# Shaping a minibinder against a Streptomyces methyltransferase

The starting design is a 69-residue minibinder set against protein-L-isoaspartate(D-aspartate) O-methyltransferase from Streptomyces, possibly a single domain of it.

Target: MHFTGPVEFMKLRAQRLPTRDFTQYTAAGLESGDTSSTAVTETEWDGGAFSALDFAIGLRVRDCVRIPGPREDGARVTWFYSLRDPSWACLAFVDGQDMASVWQGGDRRLWDDIEAAVKWWQQAGHPGHERFGLTVTAEGQQAWLDNPTQSWTL

Starting design: MHIYLPFNMEGVPEELQEELAELLDELIEALREGDKERKDEIIEEIKDVMKRMKEYNPGVVINLHVPDQ

Predicted complex (target, then binder):
């Protein structure tokens, strides 16, 4: 299945990512990717561009950007891009369907990492921003949820 | 270096978020050098940036932990 709207949205979002070459996000690029499906729903991202889930994903999947496309014909296509390598993922959320279609490609299976972060966030009880914290030391930054002694390196 | 900030940044200007990220980088360097005066100065600058962020989003919650040492 091809979604022509995401290409135009990618061009708009690419103006905000000056160090990334977006030619690999063409329709031909979609056909080269692995396909699958996910039970993750679009409503997990309620709250817009600064949703609690985007925040949690950013703590687990470094240098990843989510670019939601416009809603067209009862569907929304959303892209995820790595800022460090040519990895990408594209999801199609279709009204009335329980599962979203997934395409991904490049050096990594970016959506697999993102889906793991979503599952972690869901299992933690959908924590909002206020439950997260940051420890700063000479070694760098560590993120934590609820308890600074249970942290991970950023 | 890209630094992701684990704070609620809804409505906060991107320039202010970048300022905080730069201060966090400087804080790490001051900690590596053992420069306690520079560390204290940077922490005060971070507090000032956080106060300005709250003018855009009063719900900004910043749980920053800087261990002694």
């Amino acid at each position: 299945m091809h979604f022509t709207g995401p290409v135009e949205f990618m061009k708009l979002r690419a103006q905000r990512l000056p160090t990334r070459d977006f030619t690999q996000y063409t329709a031909a690029g979609l056909e080269s990717g692995d396909t699958s499906s996910t039970a993750v729903t679009e409503t997990e991202w309620d709250g817009g561009a600064f949703s609690a889930l985007d925040f949690a994903i950013g703590l687990r999947v470094r240098d990843c950007v989510r670019i939601p496309g416009p809603r067209e014909d009862g569907a929304r296509v959303t892209w995820f891009y790595s800022l460090r390598d040519p990895s990408w993922a594209c999801l199609a959320f279709v009204d009335g369907q329980d599962m979203a279609s997934v395409w991904q490609g490049g050096d990594r299976r970016l959506w697999d990492d993102i889906e793991a972060a979503v599952k972690w966030w869901q299992q933690a009880g959908h924590p909002g921003h206020e439950r997260f914290g940051l420890t700063v030391t000479a070694e760098g930054q560590q993120a934590w949820l609820d308890n600074p002694t249970q942290s991970w390196t950023l | 270096m890209h630094i992701y900030l684990p704070f609620n940044m809804e409505g906060v200007p991107e320039e202010l978020q970048e300022e905080l990220a730069e201060l966090l980088d400087e804080l790490i360097e001051a900690l590596r050098e053992g420069d306690k005066e520079r560390k204290d100065e940077i922490i005060e600058e971070i507090k000032d940036v956080m106060k300005r962020m709250k003018e855009y989003n009063p719900g900004v919650v910043i749980n920053l932990h800087v261990p002694d040492q």

The binder's second strand pairs with the target's strand at Leu134 and Val136. Its first helix covers target residues from Leu134 to Gly140, and an early loop reaches the target's Phe50, Phe55, Leu59 and His129.

All structures and outcomes here come from predictions, not measurements. Each step alters the running best, and substitutions carry forward only when a step takes its place.

## Step 1: G11I/R32Y

Binder loop residue Gly11 has no lasting contact, while Arg32, in the first helix, hydrogen-bonds to the target's Ala138 backbone. How does G11I/R32Y look for binding?

Result: Unremarkable, with predicted binding about unchanged, so the start remains the running best. Tyr32 touches Ala138 without the hydrogen bond, and Ile11 finds no partner. The binder shifts and gains contacts with the target's Val65 and His129, perhaps compensating.

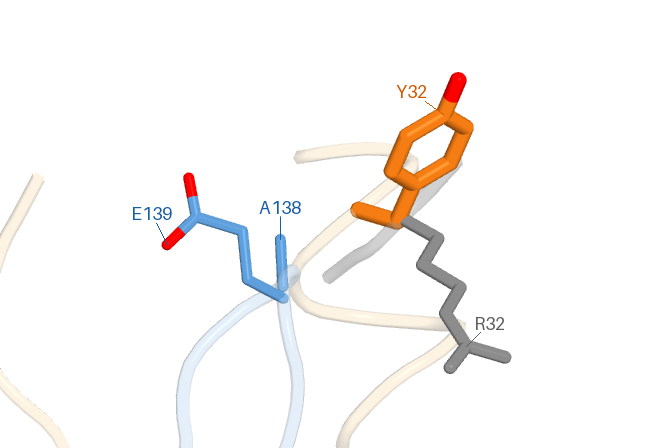
R32Y beside the target's Ala138 and Glu139, with the old side chain gray, the new one orange and target residues blue. In every panel, a dashed line is a polar contact in that particular model; the description keeps to bonds found in a majority of the models.

## Step 2: F7W/I28Q

The binder's Phe7, in the early loop, grazes the target's Phe55 and His129. Helical Ile28 meets the target's Val136 and Gly140. Is F7W/I28Q a favorable change?

Result: Yes, predicted binding improves greatly, giving a new running best. Trp7 nestles among the target's Phe55, Leu59, Gly133, Leu134 and Leu154, and Gln28 meets Ala138 and Gly140. The repositioned binder also pairs His2 with the target's Arg66 backbone. The larger ring plausibly fills a hydrophobic pocket, though this step cannot divide the credit.

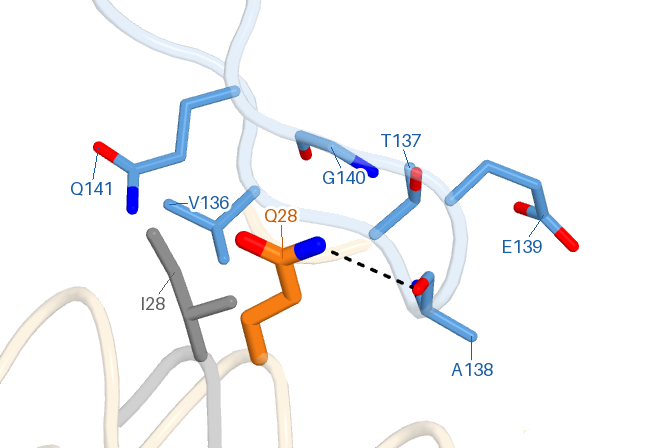
I28Q near target residues Val136 through Gln141.

## Step 3: Y4F/L31Y

Tyr4, in the binder's first strand, hydrogen-bonds to the target's Trp45, Asp54 and Arg66 and lies against Ile57, Gly58 and Phe80. Helical Leu31 covers the target's Val136 to Ala138. Would Y4F/L31Y help or hurt?

Result: It hurts predicted binding badly and is dropped. No reliable bound arrangement emerges. Losing the hydroxyl at position 4 or crowding position 31 could be responsible.

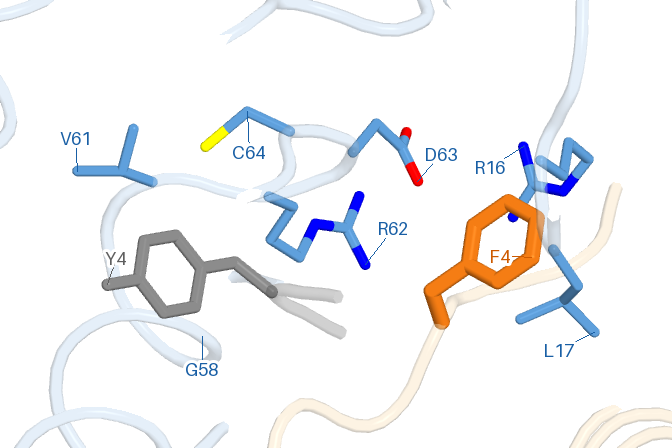
Y4F laid onto the earlier design's pose, near target residues including Gly58, Asp63 and Cys64.

## Step 4: W7I

The binder's Trp7 occupies the pocket around the target's Phe55, Leu59 and Leu134. What is the outlook for W7I?

Result: Poor; predicted binding deteriorates, so Trp7 stays. Ile7 keeps no stable contact, the binder moves, and its Tyr4 loses the bond to the target's Trp45. Hydrophobicity alone seems insufficient without tryptophan's reach and broad face.

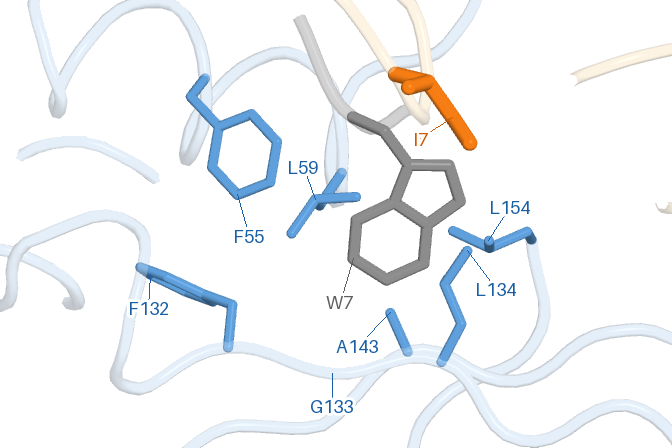
W7I among target residues including Phe55, Leu59 and Leu134.

## Step 5: Y4L/Q28D

The binder's Tyr4 bonds to the target's Trp45, Asp54 and Arg66, while Gln28 rests against the target's Ala138 and Gly140. Could Y4L/Q28D be favorable?

Result: No, it is predicted to be strongly unfavorable and is discarded. The complex cannot be modelled with confidence. Leucine lacks tyrosine's ring and hydroxyl, and Asp28 would put negative charge near the target's Glu139; either might matter.

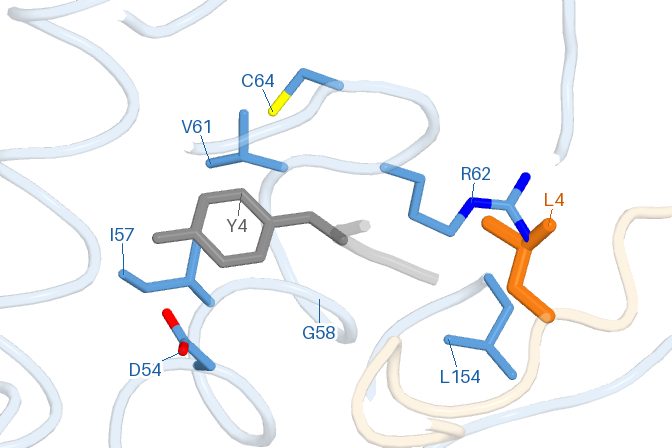
Y4L laid onto the earlier design's pose, near target residues including Asp54, Ile57 and Gly58.

## Step 6: M1G/M9F

At the binder's tip, Met1 touches the target's Val65 and Ile67. Loop residue Met9 only brushes the target's Phe50. Does M1G/M9F help or hurt?

Result: It helps predicted binding and becomes the running best. Phe9 joins the target's Phe50, Phe55 and His129, while Gly1 makes only faint contact. The binder resettles, with His2 taking over Val65 and Ile67 but losing its pairing with the target's Arg66. Aromatic packing is a plausible explanation, though neither substitution is tested alone.

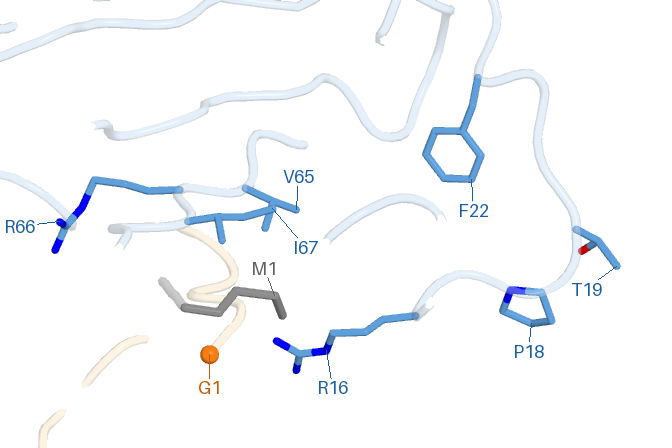
M1G near target residues including Val65, Arg66 and Ile67.

## Step 7: E10K

Glu10, in the binder's early loop, leans on the target's Ala49. How does E10K look?

Result: Promising; predicted binding improves, and this is the new running best. Lys10 merely skims the target's Gly48 to Phe50, which does not explain the gain. Farther away, the binder's His2 pairs again with the target's Arg66, and Tyr4 regains bonds to Trp45 and Asp54. Reversing the charge may suit this acidic target.

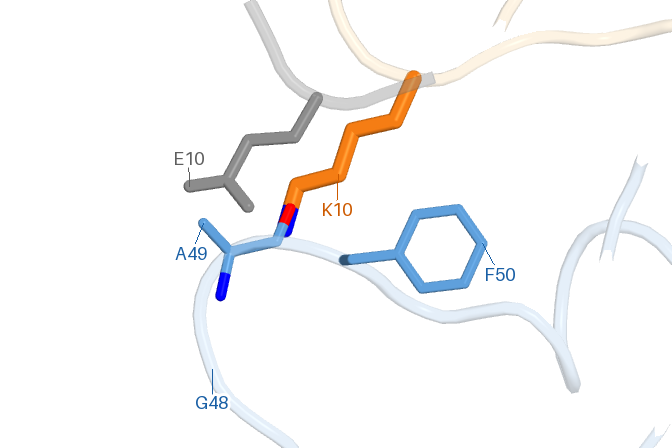
E10K beside the target's Gly48, Ala49 and Phe50.

## Step 8: E55K/V60L

Neither Glu55, in the binder's second helix, nor Val60, in the following loop, consistently touches the target. Is E55K/V60L favorable?

Result: No, the prediction is unfavorable, and the pair is dropped. Lys55 finds no partner, and Leu60 grazes the target's His129. The binder shifts, and its Tyr4 loses the bonds to the target's Trp45 and Asp54, suggesting an indirect cost.

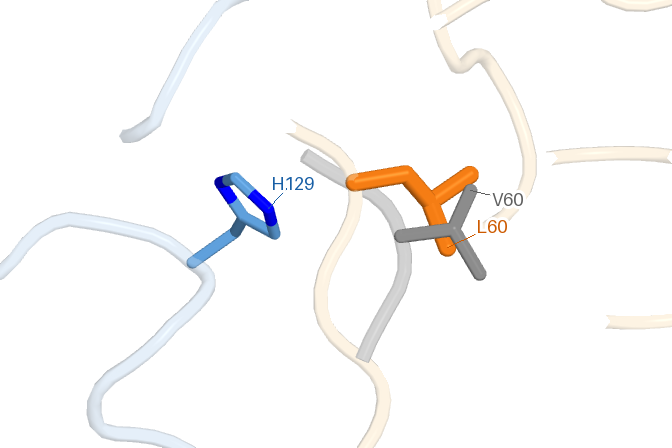
V60L near the target's His129.

## Step 9: N8M/V66F

Binder loop residues Asn8 and Val66 lightly touch the target's Phe55 and Val136, respectively. Would N8M/V66F help or hurt?

Result: It hurts predicted binding severely and is set aside. Met8 reaches the target's Phe50, Phe66 stays marginal, and the binder's Val61 leaves the target's His129. These small changes do not explain so large a loss.

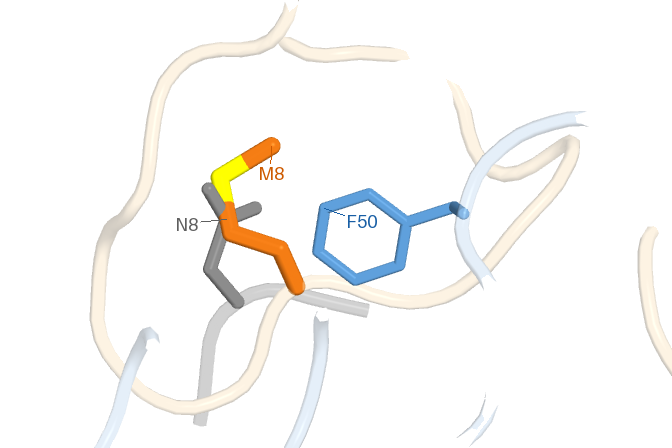
N8M near the target's Phe50.

## Step 10: W7H/F9H

The binder's Trp7 fills its pocket, with Phe9 alongside against the target's Phe55 and His129. What are the prospects for W7H/F9H?

Result: Very poor; predicted binding falls sharply, and the running best stands. His7 loses the pocket, His9 only skims the target's Phe50 and His129, and hydrogen bonds from the binder's His2 and Tyr4 disappear. Smaller, more polar rings probably suit this hydrophobic surface badly.

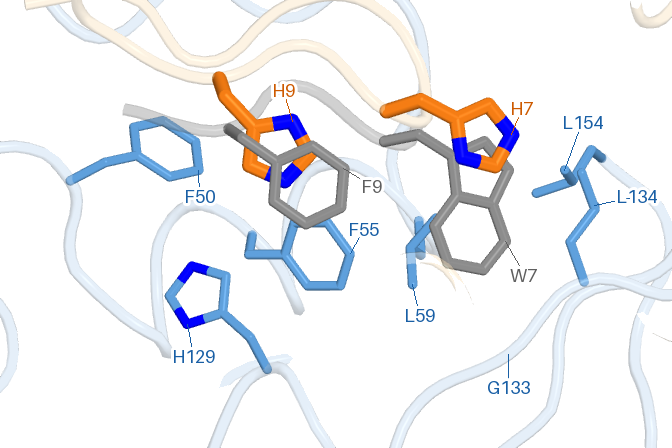
W7H/F9H among target residues including Phe50, Phe55, Leu59 and His129.

## Step 11: G59D

Binder loop residue Gly59 makes a backbone hydrogen bond to the target's His129. Is G59D a favorable change?

Result: No, predicted binding weakens, so Gly59 stays. Asp59 loses the bond and gains nothing. The loop may need a backbone shape that glycine adopts more readily.

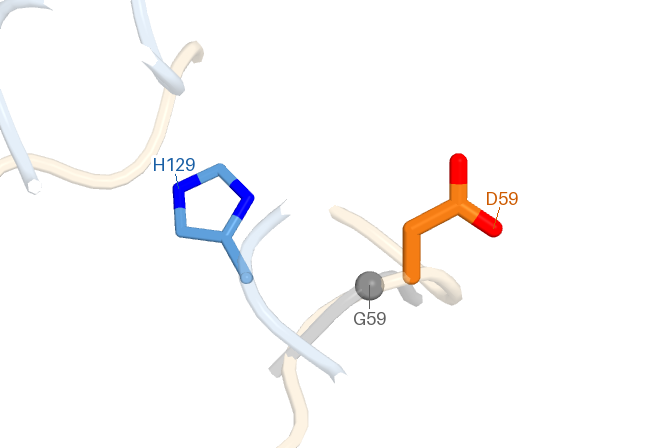
G59D near the target's His129.

## Step 12: E14Y

Glu14, in the binder's first helix, has no persistent target contact. Will E14Y help or hurt?

Result: Neither, really; predicted binding is similar, and the running best is kept. Tyr14 finds no partner either, presumably lying outside the interface. The binder's Tyr4 loses its bond to the target's Trp45 without evident cost.

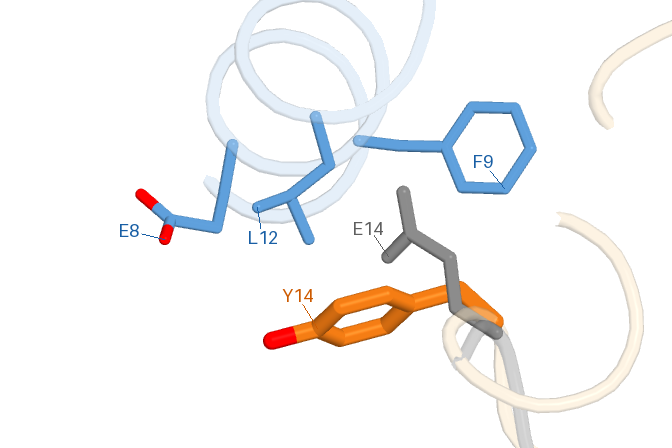
E14Y with the target's Glu8, Phe9 and Leu12.

## Step 13: R32M/P67F

The binder's helical Arg32 touches the target's Ala138, and Pro67, in its tail, lies over the target's Thr135 and Thr137. How does R32M/P67F look?

Result: Unremarkable; predicted binding holds level, and the pair is not kept. Both residues retain their partners, and Phe67 adds a backbone bond to the target's Val136. The binder's Gly59 loses its bond to the target's His129, so gains and losses may cancel.

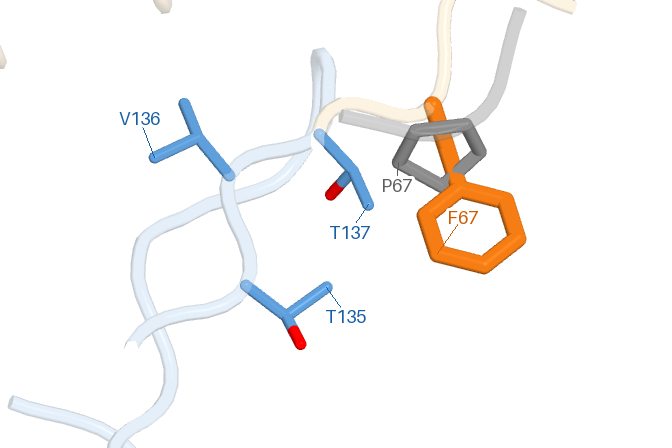
P67F beside the target's Thr135, Val136 and Thr137.

## Step 14: W7F/G59N

The binder's Trp7 spans the pocket from the target's Phe55 to Leu154, and Gly59 bonds to the target's His129. Could W7F/G59N be favorable?

Result: No, it is unfavorable in the prediction and is dropped. Phe7 keeps only the target's Leu134, while Asn59 turns to the target's Ala49 backbone and Phe50. Hydrogen bonds from the binder's His2 and Tyr4 also go. An underfilled pocket or the loss of glycine could be at fault.

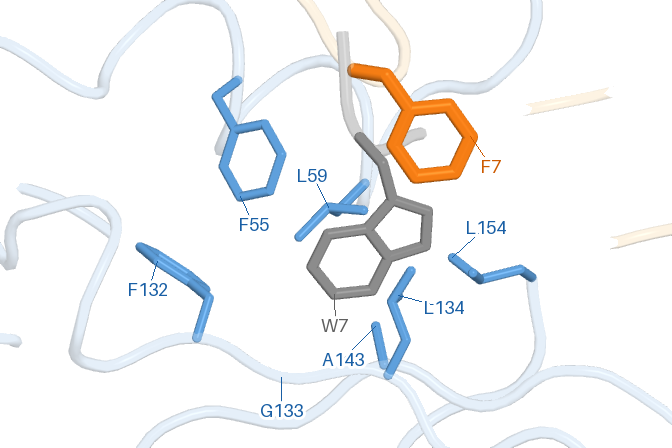
W7F among target residues including Phe55, Leu59 and Leu134.

## Step 15: Y4H/K10H

The binder's Tyr4 bonds to the target's Trp45, Asp54 and Arg66, while Lys10 skims the target's Gly48 to Phe50. Would Y4H/K10H help or hurt?

Result: It hurts predicted binding, so neither is kept. His4 only brushes the target's Asp63, although His10 settles against Gly48 and Ala49. Histidine is probably too short to bridge tyrosine's partners, but position 10 may contribute too.

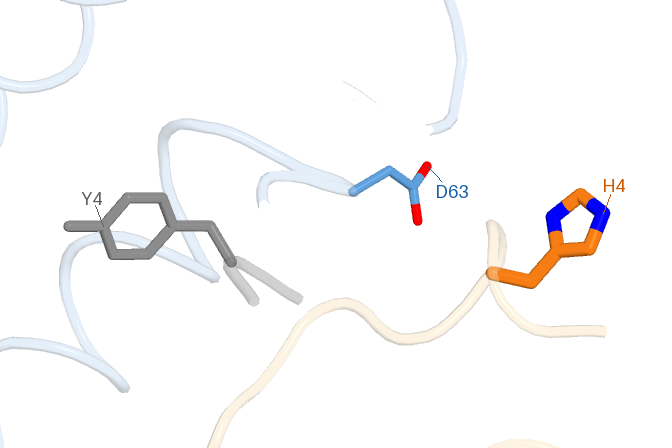
Y4H near the target's Asp63, with the old binder laid onto the new pose.

## Step 16: D25S/L64R

The binder's helical Asp25 hydrogen-bonds to the target's Gln141, and Leu64, in its second strand, rests against the target's Leu134. What is the outlook for D25S/L64R?

Result: Very poor; predicted binding drops steeply, and the pair is discarded. Both new residues keep only glancing contact, and the binder's Trp7 loses the target's Leu154. Serine may be too short for the bond, and arginine brings charge to a hydrophobic spot.

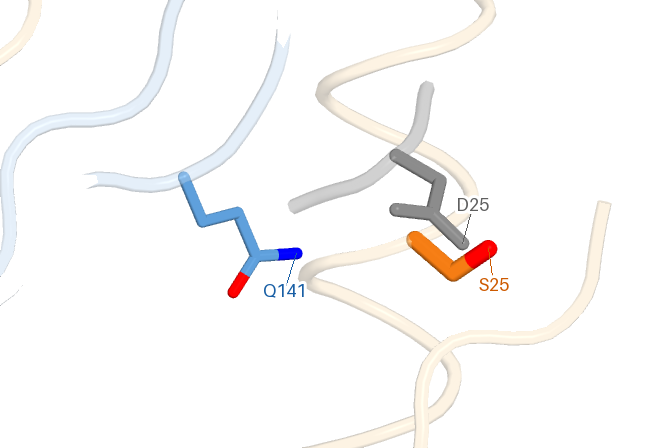
D25S beside the target's Gln141.

## Step 17: K47E

Lys47, in the binder's second helix, stays clear of the target. Is K47E favorable?

Result: It is predicted to be neutral and is not kept. Glu47 also stays clear, which probably explains the indifference. The bond from the binder's Gly59 to the target's His129 disappears, suggesting that this bond alone is not decisive.

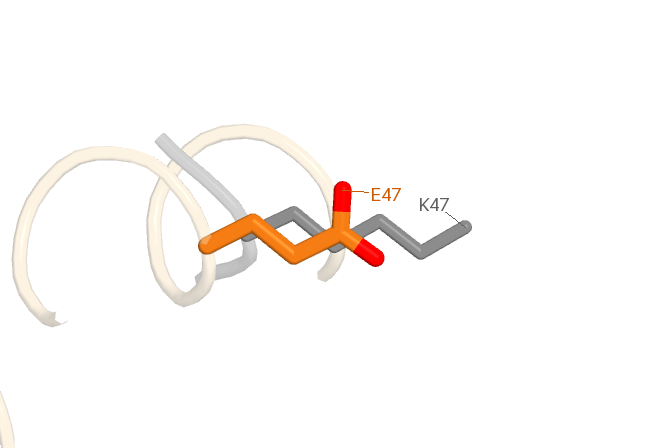
K47E, with no target residue close enough to draw.

## Step 18: L5F/L27R

Binder loop residue Leu5 grazes the target's Gly58 and Asp63, and helical Leu27 meets the target's Val136. Does L5F/L27R help or hurt?

Result: It greatly hurts predicted binding and is dropped. No dependable complex is modelled. Burying arginine against valine would likely be costly, and Phe5 might crowd the loop; the effects cannot be separated.

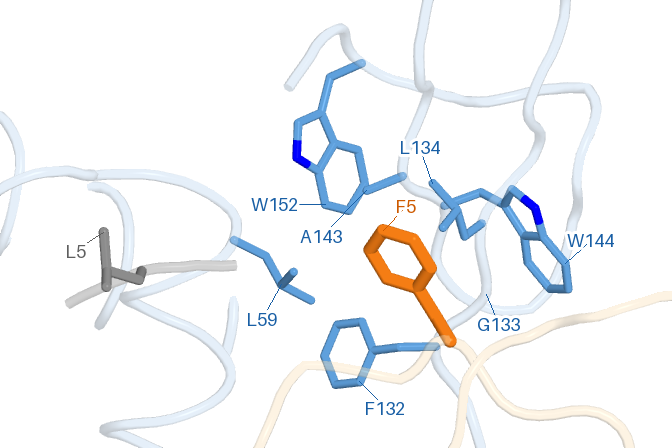
L5F laid onto the earlier design's pose, near target residues including Leu59, Leu134 and Trp144.

## Step 19: I3V/W7F

Ile3, in the binder's first strand, lightly touches the target's Cys64, Val65 and Leu83, while Trp7 fills its pocket. How does I3V/W7F look?

Result: Poor; predicted binding deteriorates, and the running best stands. Val3 takes over His2's backbone pairing with the target's Arg66, and the binder's Tyr4 loses bonds to Trp45 and Asp54. Phe7 again keeps only the target's Leu134, consistent with a pocket that prefers the larger ring.

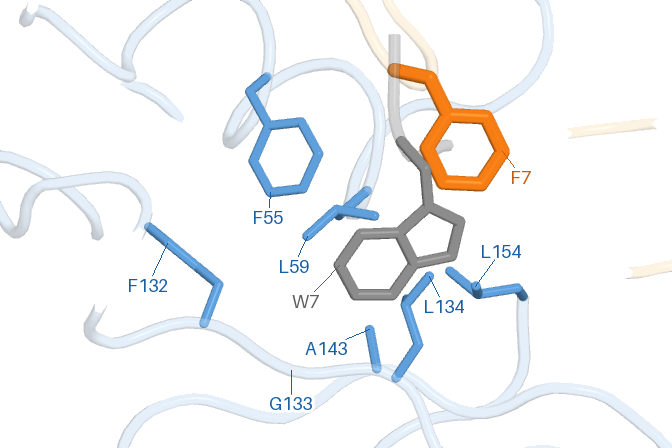
W7F beside target residues including Phe55, Leu134 and Leu154.

## What this target wants

The best design overall comes from step 7 and carries M1G/F7W/M9F/E10K/I28Q. It is predicted to bind far better than the start, with a confidently modelled interface.

Final design: GHIYLPWNFKGVPEELQEELAELLDELQEALREGDKERKDEIIEEIKDVMKRMKEYNPGVVINLHVPDQ

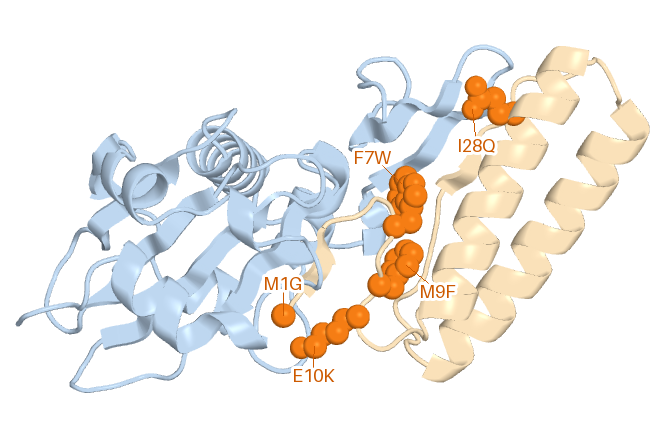
The whole final complex, with the target pale blue, the binder pale orange and side chains that differ from the start as orange spheres.

The predictions favor tryptophan at binder position 7, filling the pocket around the target's Phe55, Leu59, Leu134 and Leu154. They favor tyrosine at position 4, its hydroxyl within reach of the target's Trp45, Asp54 and Arg66, although every replacement there came with another substitution. Phenylalanine at 9 fits the target's Phe55 and His129, lysine outperforms glutamate at 10, and glycine outperforms aspartate at 59.

The rest of the modelled interface relies on the binder's Asn63 and His65 pairing with the target's strand, and on leucines at 24, 27, 31 and 64 covering the target's Leu134 and Val136. At the rim, the binder's Asp25 bonds to the target's Gln141. Binder positions 14, 32, 47 and 67 appear tolerant of the changes tried.

The predictions argue against shrinking the rings at binder positions 4 and 7 and, less certainly, against placing charge among the interface leucines or adding bulk without a pocket to receive it.